Designing a nanobody against Alba

The target is the DNA/RNA-binding protein Alba from Thermoprotei, or possibly one domain of it.

Target sequence: MMVEAKECQDNVVYVGKKFYMRYVAALLMKFNYFKCSKVIVKARGKAISKAIHATKVFIDTFNNDVRYGNINLGSMNIDIEGRRFRLSTIEIELLRF

Starting nanobody, 114 residues: QVQLVESGGGLVQAGGSLRLSCAASGSISSYKQVGWYRQAPGKQRELVAAILIGGYTYYADSVKGRFTLSRDNAKNTVYLQMNSLKPEDTAVYYCNVFRNRMYWGQGTQVTVSS

Co-folded model of the target and the binder:
């Protein structure tokens, strides 16, 4: 007997270097397999554009019953080889009532 | 209601090939996404390959050049040709379609021995 779908225990999707469809697939799983009512999409730096794209494609093409909630913009510092760099950040709420 | 039945899994030596098939009870040409996911023990289910609405085909970086996703709309069947298999491809492979919700098959085990 296959494992039943689990309740929403982890509602965060981090957008990184992979192709944007990977993150669309993650969103499909969060909302449709794990039945989350809220998902937070997080990205920094160059991944921000991809996060916006993936969330919009997800809503427009796959789950048009999902809406944007709060969108938090920010920045963070990271150290690379002893040098400090400042990166933009985004946290995008996705909601399905 | 959509039913999906996977077949073609099994045990294979590293470097070998397998072809997975997924027969759908409804028309696969109407789905916004058709594809394959996999889940290794203790890992989250991950996208392997998908055909998106409009015909674009996506592959995970770890399988690009080795796996080929295709479909036969007349037979309502989705195929995943897996070549040059590696032990890290070992997982349960799930057929997936999406229209207004996700539909999943029961999964078929692929085990790649070194």
């Amino acid at each position: 007997m296959m494992v039943e779908a689990k309740e929403c225990q982890d509602n965060v999707v981090y957008v990184g270097k992979k192709f944007y469809m990977r993150y669309v697939a993650a969103l499909l799983m969060k909302f449709n397999y794990f039945k989350c009512s809220k998902v937070i999409v997080k990205a920094r730096g160059k991944a921000i554009s991809k996060a916006i794209h993936a969330t919009k494609v997800f809503i427009d093409t796959f789950n048009n019953d999902v809406r944007y909630g709060n969108i938090n913009l920010g920045s963070m510092n990271i150290d690379i080889e002893g040098r400090r760099f400042r990166l933009s950040t985004i946290e995008i709420e996705l909601l399905r009532f | 209601q959509v039913q999906l039945v996977e077949s073609g899994g099994g045990l294979v030596q590293a470097g070998g090939s397998l072809r997975l098939s997924c027969a759908a009870s409804g028309s696969i040409s109407s789905y916004k996404q058709v594809g394959w996911y996999r889940q290794a023990p203790g890992k989250q289910r991950e996208l392997v390959a998908a055909i998106l609405i409009g015909g674009y085909t996506y592959y995970a970086d770890s399988v690009k050049g080795r796996f080929t996703l295709s479909r036969d709309n007349a037979k309502n069947t989705v195929y995943l040709q897996m070549n040059s298999l590696k032990p890290e491809d070992t997982a349960v492979y799930y057929c997936n379609v999406f229209r207004n919700r996700m539909y999943w098959g029961q999964g078929t085990q692929v085990t790649v021995s070194s």

The starting site is a largely helical surface made of the target's Met21, Leu28, Met29, Asn32, Tyr33, Thr61 and Phe62, with Phe19 and Asn63 in adjoining loops. Numbering is sequential along each chain and follows no antibody scheme. All structures and effects here are computed, not measured, with each outcome resting on the score of a predicted interface. Each round mutates the nanobody and compares it with the current lead, initially the starting design.

1. Problem: In CDR1, Lys32 hydrogen-bonds to the target's Thr61 backbone and rests against its Phe62, while Arg99 in CDR3 has no steady contact. What does K32M + R99V do? Solution: The pair is strongly disfavored by the calculation, and no reliable pose emerges. Methionine cannot supply lysine's hydrogen bond, a plausible cause, but the two mutations cannot be separated here.

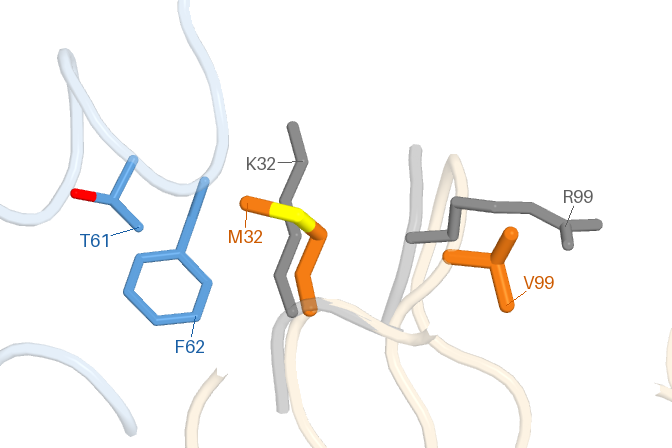
K32M + R99V near target Thr61 and Phe62, with old side chains in gray, new ones in orange and target residues in blue. Each close-up shows one of several predicted models, with close polar atoms joined by dashes; some don't hold up in repeat predictions, and the text doesn't count them.

2. Problem: Phe98 in CDR3 lies against the target's Leu28, Phe62 and Asn63. How does F98N fare? Solution: Computed binding goes down sharply, and the nanobody cannot be placed with confidence. A polar amide probably sits poorly beside these mostly hydrophobic partners.

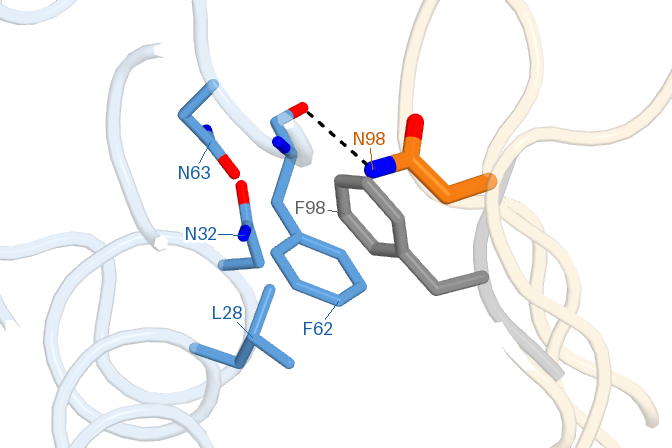
F98N with target Leu28, Asn32, Phe62 and Asn63.

3. Problem: Tyr56 in CDR2 touches the target's Phe19. What follows from Y56W? Solution: Predicted binding is essentially unchanged, and the current lead stays. The pose shifts, and tryptophan reaches the target's Met21 as well as Phe19. Either aromatic ring seems adequate here.

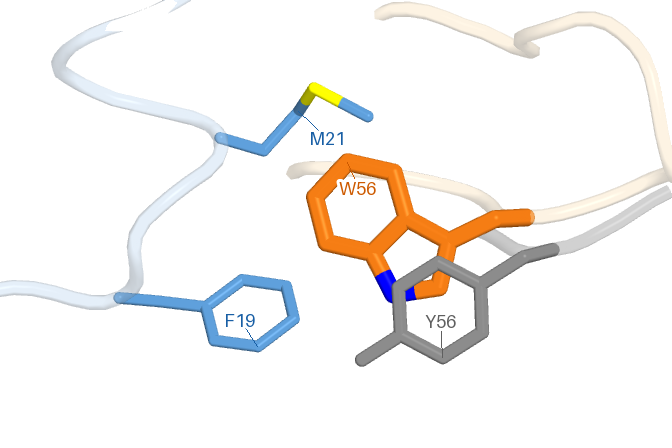
Y56W with target Phe19 and Met21.

4. Problem: Arg101 in CDR3 makes no lasting contact with the target. What is the effect of R101Y? Solution: The calculation finds little difference, so the mutation is not kept. Tyrosine also lacks a steady partner. The pose moves, and the nanobody's Lys32 switches its hydrogen bond from the target's Thr61 backbone to that of Phe62, apparently an even trade.

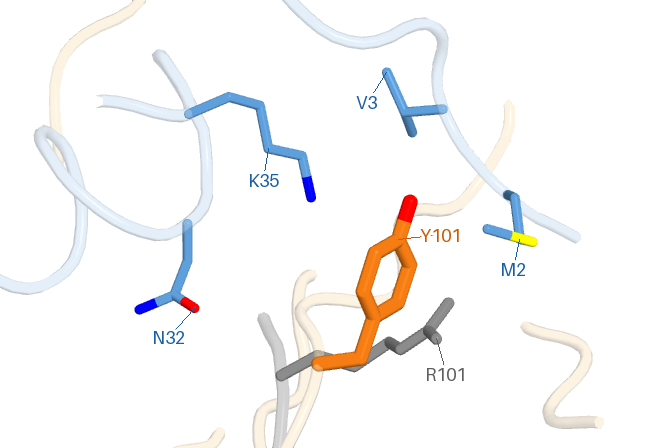
R101Y with target Met2, Val3, Asn32 and Lys35.

5. Problem: Met102 in CDR3 nestles against the target's Leu28, Met29 and Asn32. How does M102F compare? Solution: The two are about level by the score, and methionine stays. Phenylalanine keeps those partners and adds the target's Tyr33. The patch appears to accept either nonpolar side chain, without rewarding the extra contact.

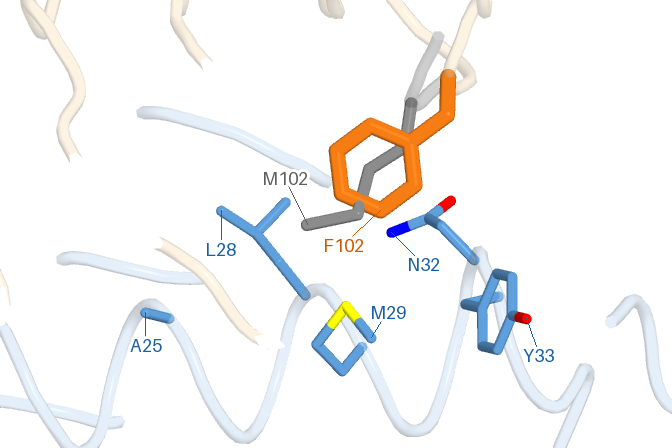
M102F with target Ala25, Leu28, Met29, Asn32 and Tyr33.

6. Problem: With Met102 still against the target's Leu28, Met29 and Asn32, what does M102H do? Solution: It is predicted to diminish binding greatly and leaves no dependable pose. Since phenylalanine is tolerated, a ring as such is unlikely to be the trouble. Histidine's polar nitrogens are the likelier mismatch.

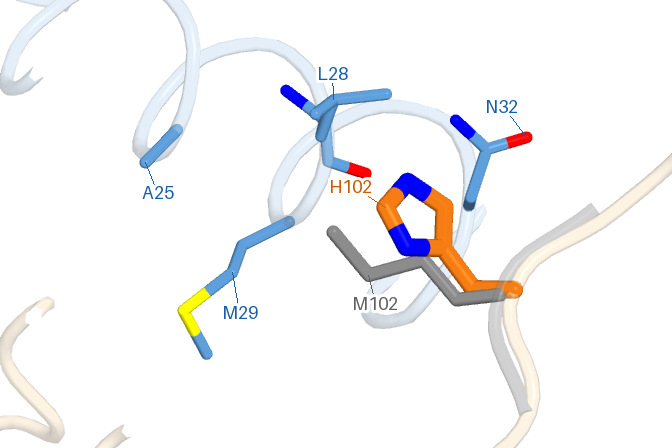
M102H with target Ala25, Leu28, Met29 and Asn32.

7. Problem: Leu52 in CDR2 contacts the target's Met21 and Phe62. What comes of L52M? Solution: Predicted binding is improved, and this variant becomes the current lead. Methionine touches the same residues, so no new partner explains the gain. Its longer, unbranched side chain may adapt better to their hydrophobic surface.

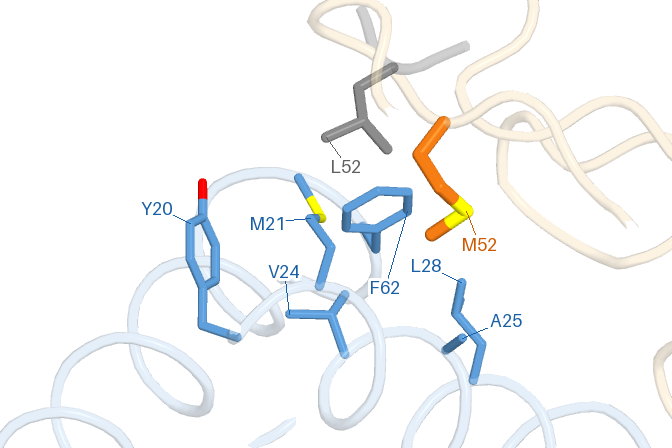
L52M with target Tyr20, Met21, Val24, Ala25, Leu28 and Phe62.

8. Problem: In the current lead, Phe98 lies against the target's Leu28, Asn32 and Phe62. How does F98D fare? Solution: It is inferior by the score. The nanobody adopts a different pose, in which Asp98 touches and hydrogen-bonds to the target's Asn77 and forms a salt bridge with its Arg84. The charge probably suits the original hydrophobic patch poorly, and its new partners do not compensate.

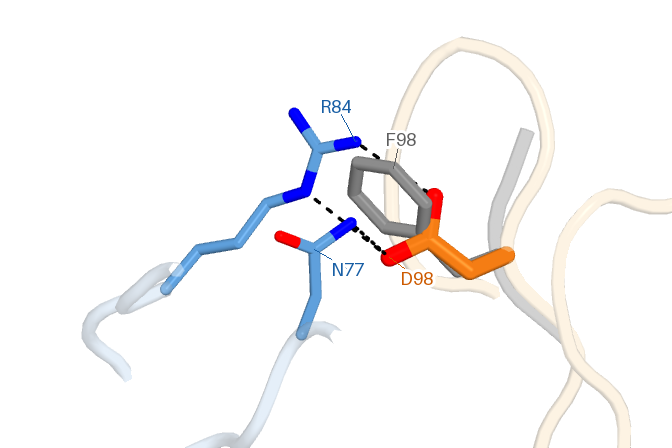
F98D with target Asn77 and Arg84.

9. Problem: Lys32 bonds to the target's Thr61 backbone and leans on its Phe62. What happens with K32F? Solution: Predicted binding is greatly reduced, with no trustworthy pose. This single mutation shows that the position matters. Like the methionine of round 1, phenylalanine has no side-chain hydrogen-bond donor, which suggests that hydrophobic contact cannot replace lysine's bond to the backbone.

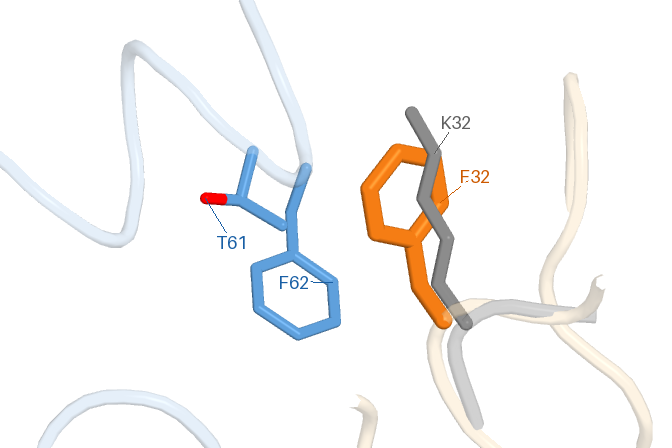
K32F with target Thr61 and Phe62.

10. Problem: Phe98 covers the target's Leu28, Asn32 and Phe62. What does F98L do? Solution: Computed binding goes down. Leucine only grazes the target's Leu28 and Phe62. The nanobody's Lys32 loses its bond to target Thr61, and its Met102 loses contact with target Met29, although its Asp61 gains a salt bridge with target Arg22. Being hydrophobic is apparently not enough, and the disturbance to other contacts may explain the loss.

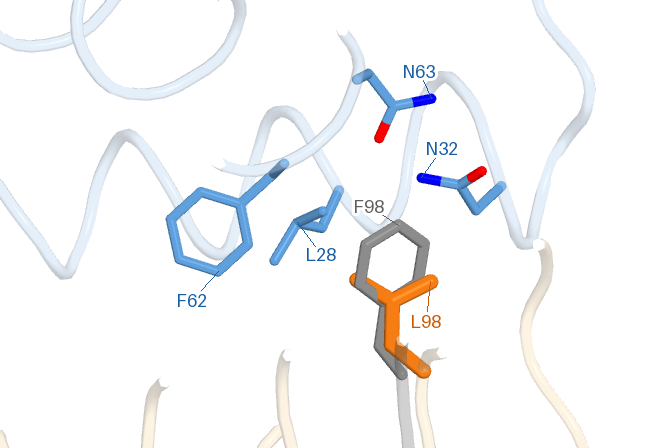
F98L with target Leu28, Asn32, Phe62 and Asn63.

11. Problem: Starting again from Phe98 on the target's Leu28, Asn32 and Phe62, what is the effect of F98S? Solution: Predicted binding is about the same, and phenylalanine is retained. Serine makes only faint contact with the target's Leu28 and Phe62. The nanobody's Gln33 now touches that Phe62, while its Met52 no longer does. The ring is thus dispensable, perhaps because a very small residue lets its neighbors rearrange where asparagine, aspartate and leucine do not.

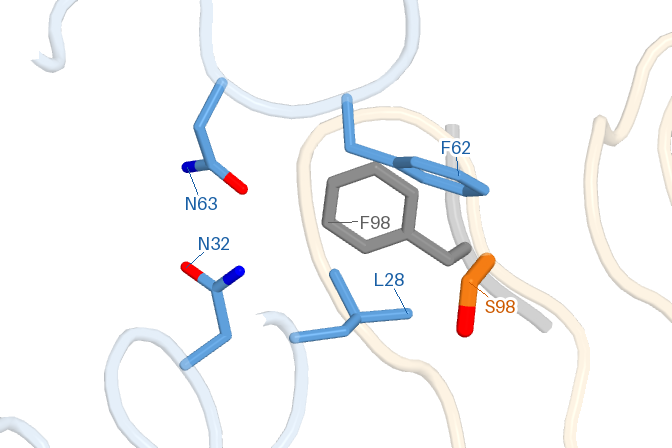
F98S with target Leu28, Asn32, Phe62 and Asn63.

12. Problem: Tyr58 in CDR2 rests on the target's Arg22, and Met102 on its Leu28, Met29 and Asn32. How does Y58W + M102W compare? Solution: The variant is far inferior by the score and finds no convincing pose. Tryptophan may be too bulky at either position or both, but neither mutation is tested alone.

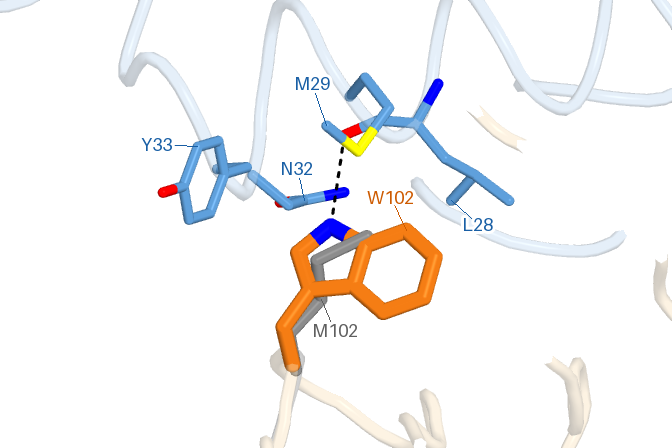
M102W with target Leu28, Met29, Asn32 and Tyr33.

13. Problem: Tyr58 lies along the target's Arg22. What follows from Y58P? Solution: The calculation strongly disfavors it and gives no reliable placement. Proline offers arginine no polar side chain, and its constrained backbone may distort this stretch of CDR2.

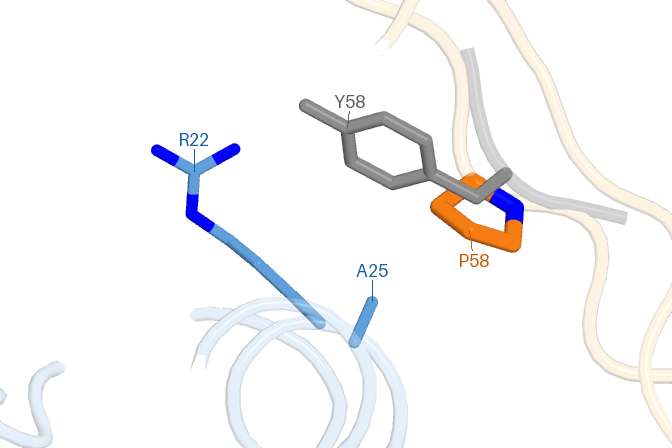
Y58P with target Arg22 and Ala25.

14. Problem: Met52 contacts the target's Met21 and Phe62, and Tyr58 its Arg22. What does M52S + Y58F do? Solution: Computed binding goes down steeply, and the pose is left uncertain. Serine removes most of the hydrophobic side chain at 52, and phenylalanine removes the hydroxyl at 58. Either could be responsible.

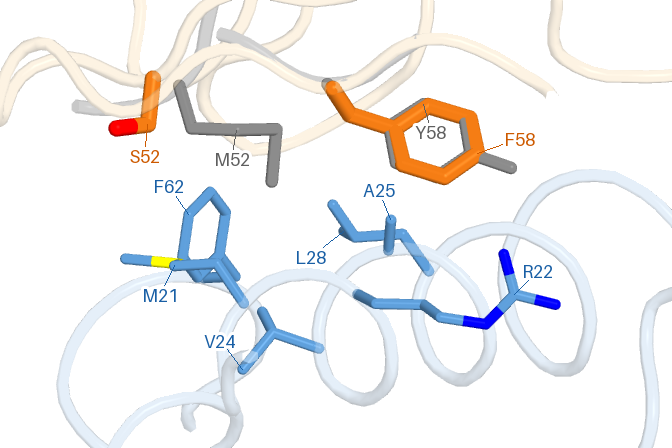
M52S + Y58F with target Met21, Arg22, Val24, Ala25, Leu28 and Phe62.

15. Problem: With Tyr58 against the target's Arg22, what comes of Y58D? Solution: It is predicted to boost binding and joins Met52 in the current lead. Aspartate keeps the contact with the target's Arg22 and adds a salt bridge, and the nanobody's Asp61 pairs with the same arginine. A compact polar group seems to suit this spot better than a ring.

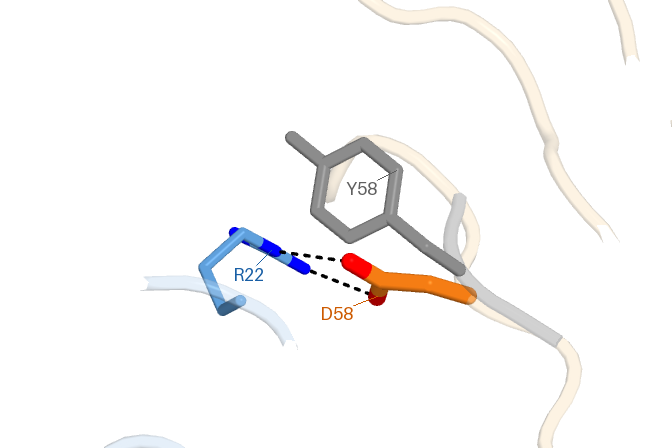
Y58D with target Arg22.

16. Problem: Gly55 in CDR2 has no steady partner on the target. How does G55D fare? Solution: Computed binding hardly moves, and glycine stays. The aspartate finds no partner either, which probably explains the indifference. The nanobody's Met52 picks up a contact with the target's Ala25, to no evident benefit.

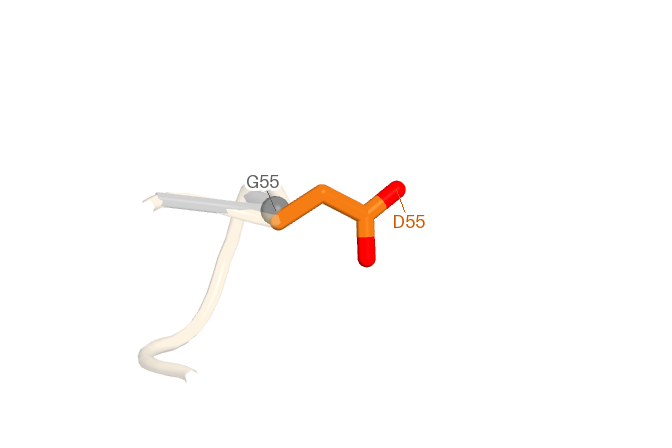
G55D, with no target residue near enough to draw.

17. Problem: Neither Thr57 in CDR2 nor Arg101 in CDR3 touches the target consistently. What is the effect of T57I + R101S? Solution: The pair is favored by the calculation, and both mutations enter the current lead. Neither new residue makes a steady contact, so the contacts do not explain the gain. An indirect effect on loop shape or charge is possible, and neither mutation can be credited alone.

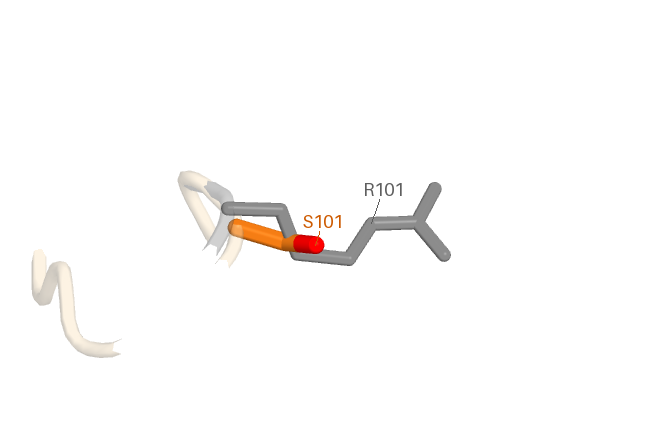
R101S, with no target residue near enough to draw.

18. Problem: Met52 sits against the target's Met21 and Phe62. What does M52L do in the current lead? Solution: Predicted binding is greatly reduced, although leucine touches the same residues. This agrees with round 7 and suggests that the fit of the side chain matters, with flexible methionine conforming better than branched leucine.

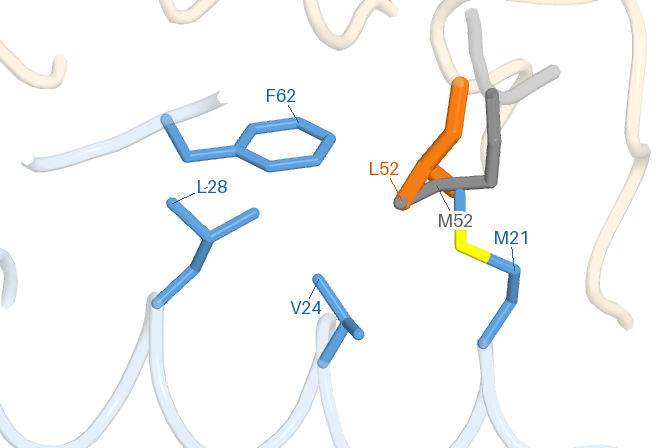
M52L with target Met21, Val24, Leu28 and Phe62.

19. Problem: Asp58 touches the target's Arg22 and forms a salt bridge with it. How does D58N compare? Solution: It is superior by the score and becomes the current lead. Asparagine gives up the salt bridge but stays against the target's Arg22, touches its Met21 and hydrogen-bonds to that residue's backbone. The nanobody's Ile53 loses contact with target Thr61. Unlike aspartate, an amide can donate a hydrogen bond, which may outweigh the lost charge.

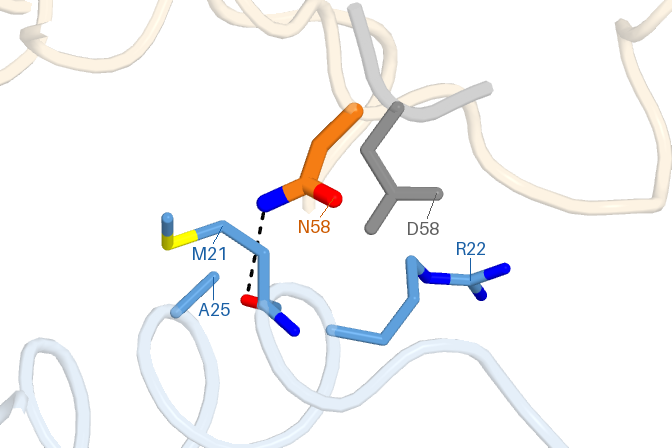
D58N with target Met21, Arg22 and Ala25.

The best design overall carries L52M + T57I + Y58N + R101S. It is far superior to the start by the score, and its interface is predicted with confidence.

Final sequence: QVQLVESGGGLVQAGGSLRLSCAASGSISSYKQVGWYRQAPGKQRELVAAIMIGGYINYADSVKGRFTLSRDNAKNTVYLQMNSLKPEDTAVYYCNVFRNSMYWGQGTQVTVSS

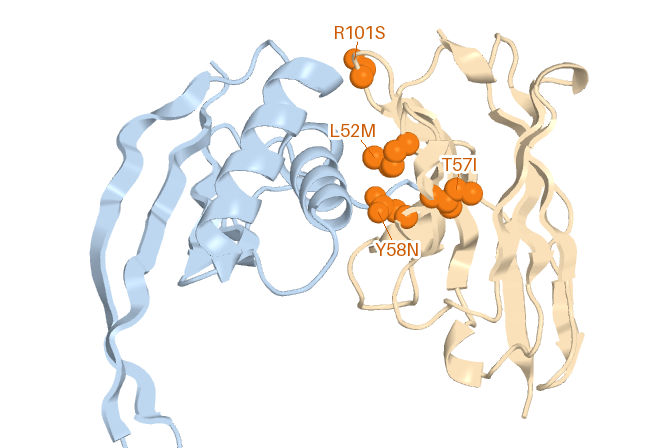
The whole final complex, with the target in pale blue, the nanobody in pale orange and the side chains that differ from the start as orange spheres.

What does this target want from a binder? The predictions favor nonpolar cover for its helical surface, edged with hydrogen bonds to its backbone. On the nanobody, that means flexible methionine at 52 against the target's Met21 and Phe62, and methionine or phenylalanine at 102 against its Leu28 and Met29. Lysine at 32 bonds to the target's Thr61 backbone, and a compact polar residue at 58, preferably asparagine, meets its Met21 and Arg22. Position 98 takes phenylalanine or serine, and position 56 either tyrosine or tryptophan. Ile57 and Ser101 are favored as a pair, for unclear reasons.

The nanobody's framework also contributes in the final model, although it is untested by mutation. Its Tyr37, Arg45 and Trp104 cover the target's Met29 and Tyr33 region, and its Asp61 forms salt bridges with the target's Lys18 and Arg22.

The predictions argue against phenylalanine at 32, leucine at 52, proline at 58, histidine at 102, and asparagine, aspartate or leucine at 98. They also disfavor the combinations K32M + R99V, Y58W + M102W and M52S + Y58F. Enlarging a side chain merely to reach another target residue brings no computed gain at 56 or 102.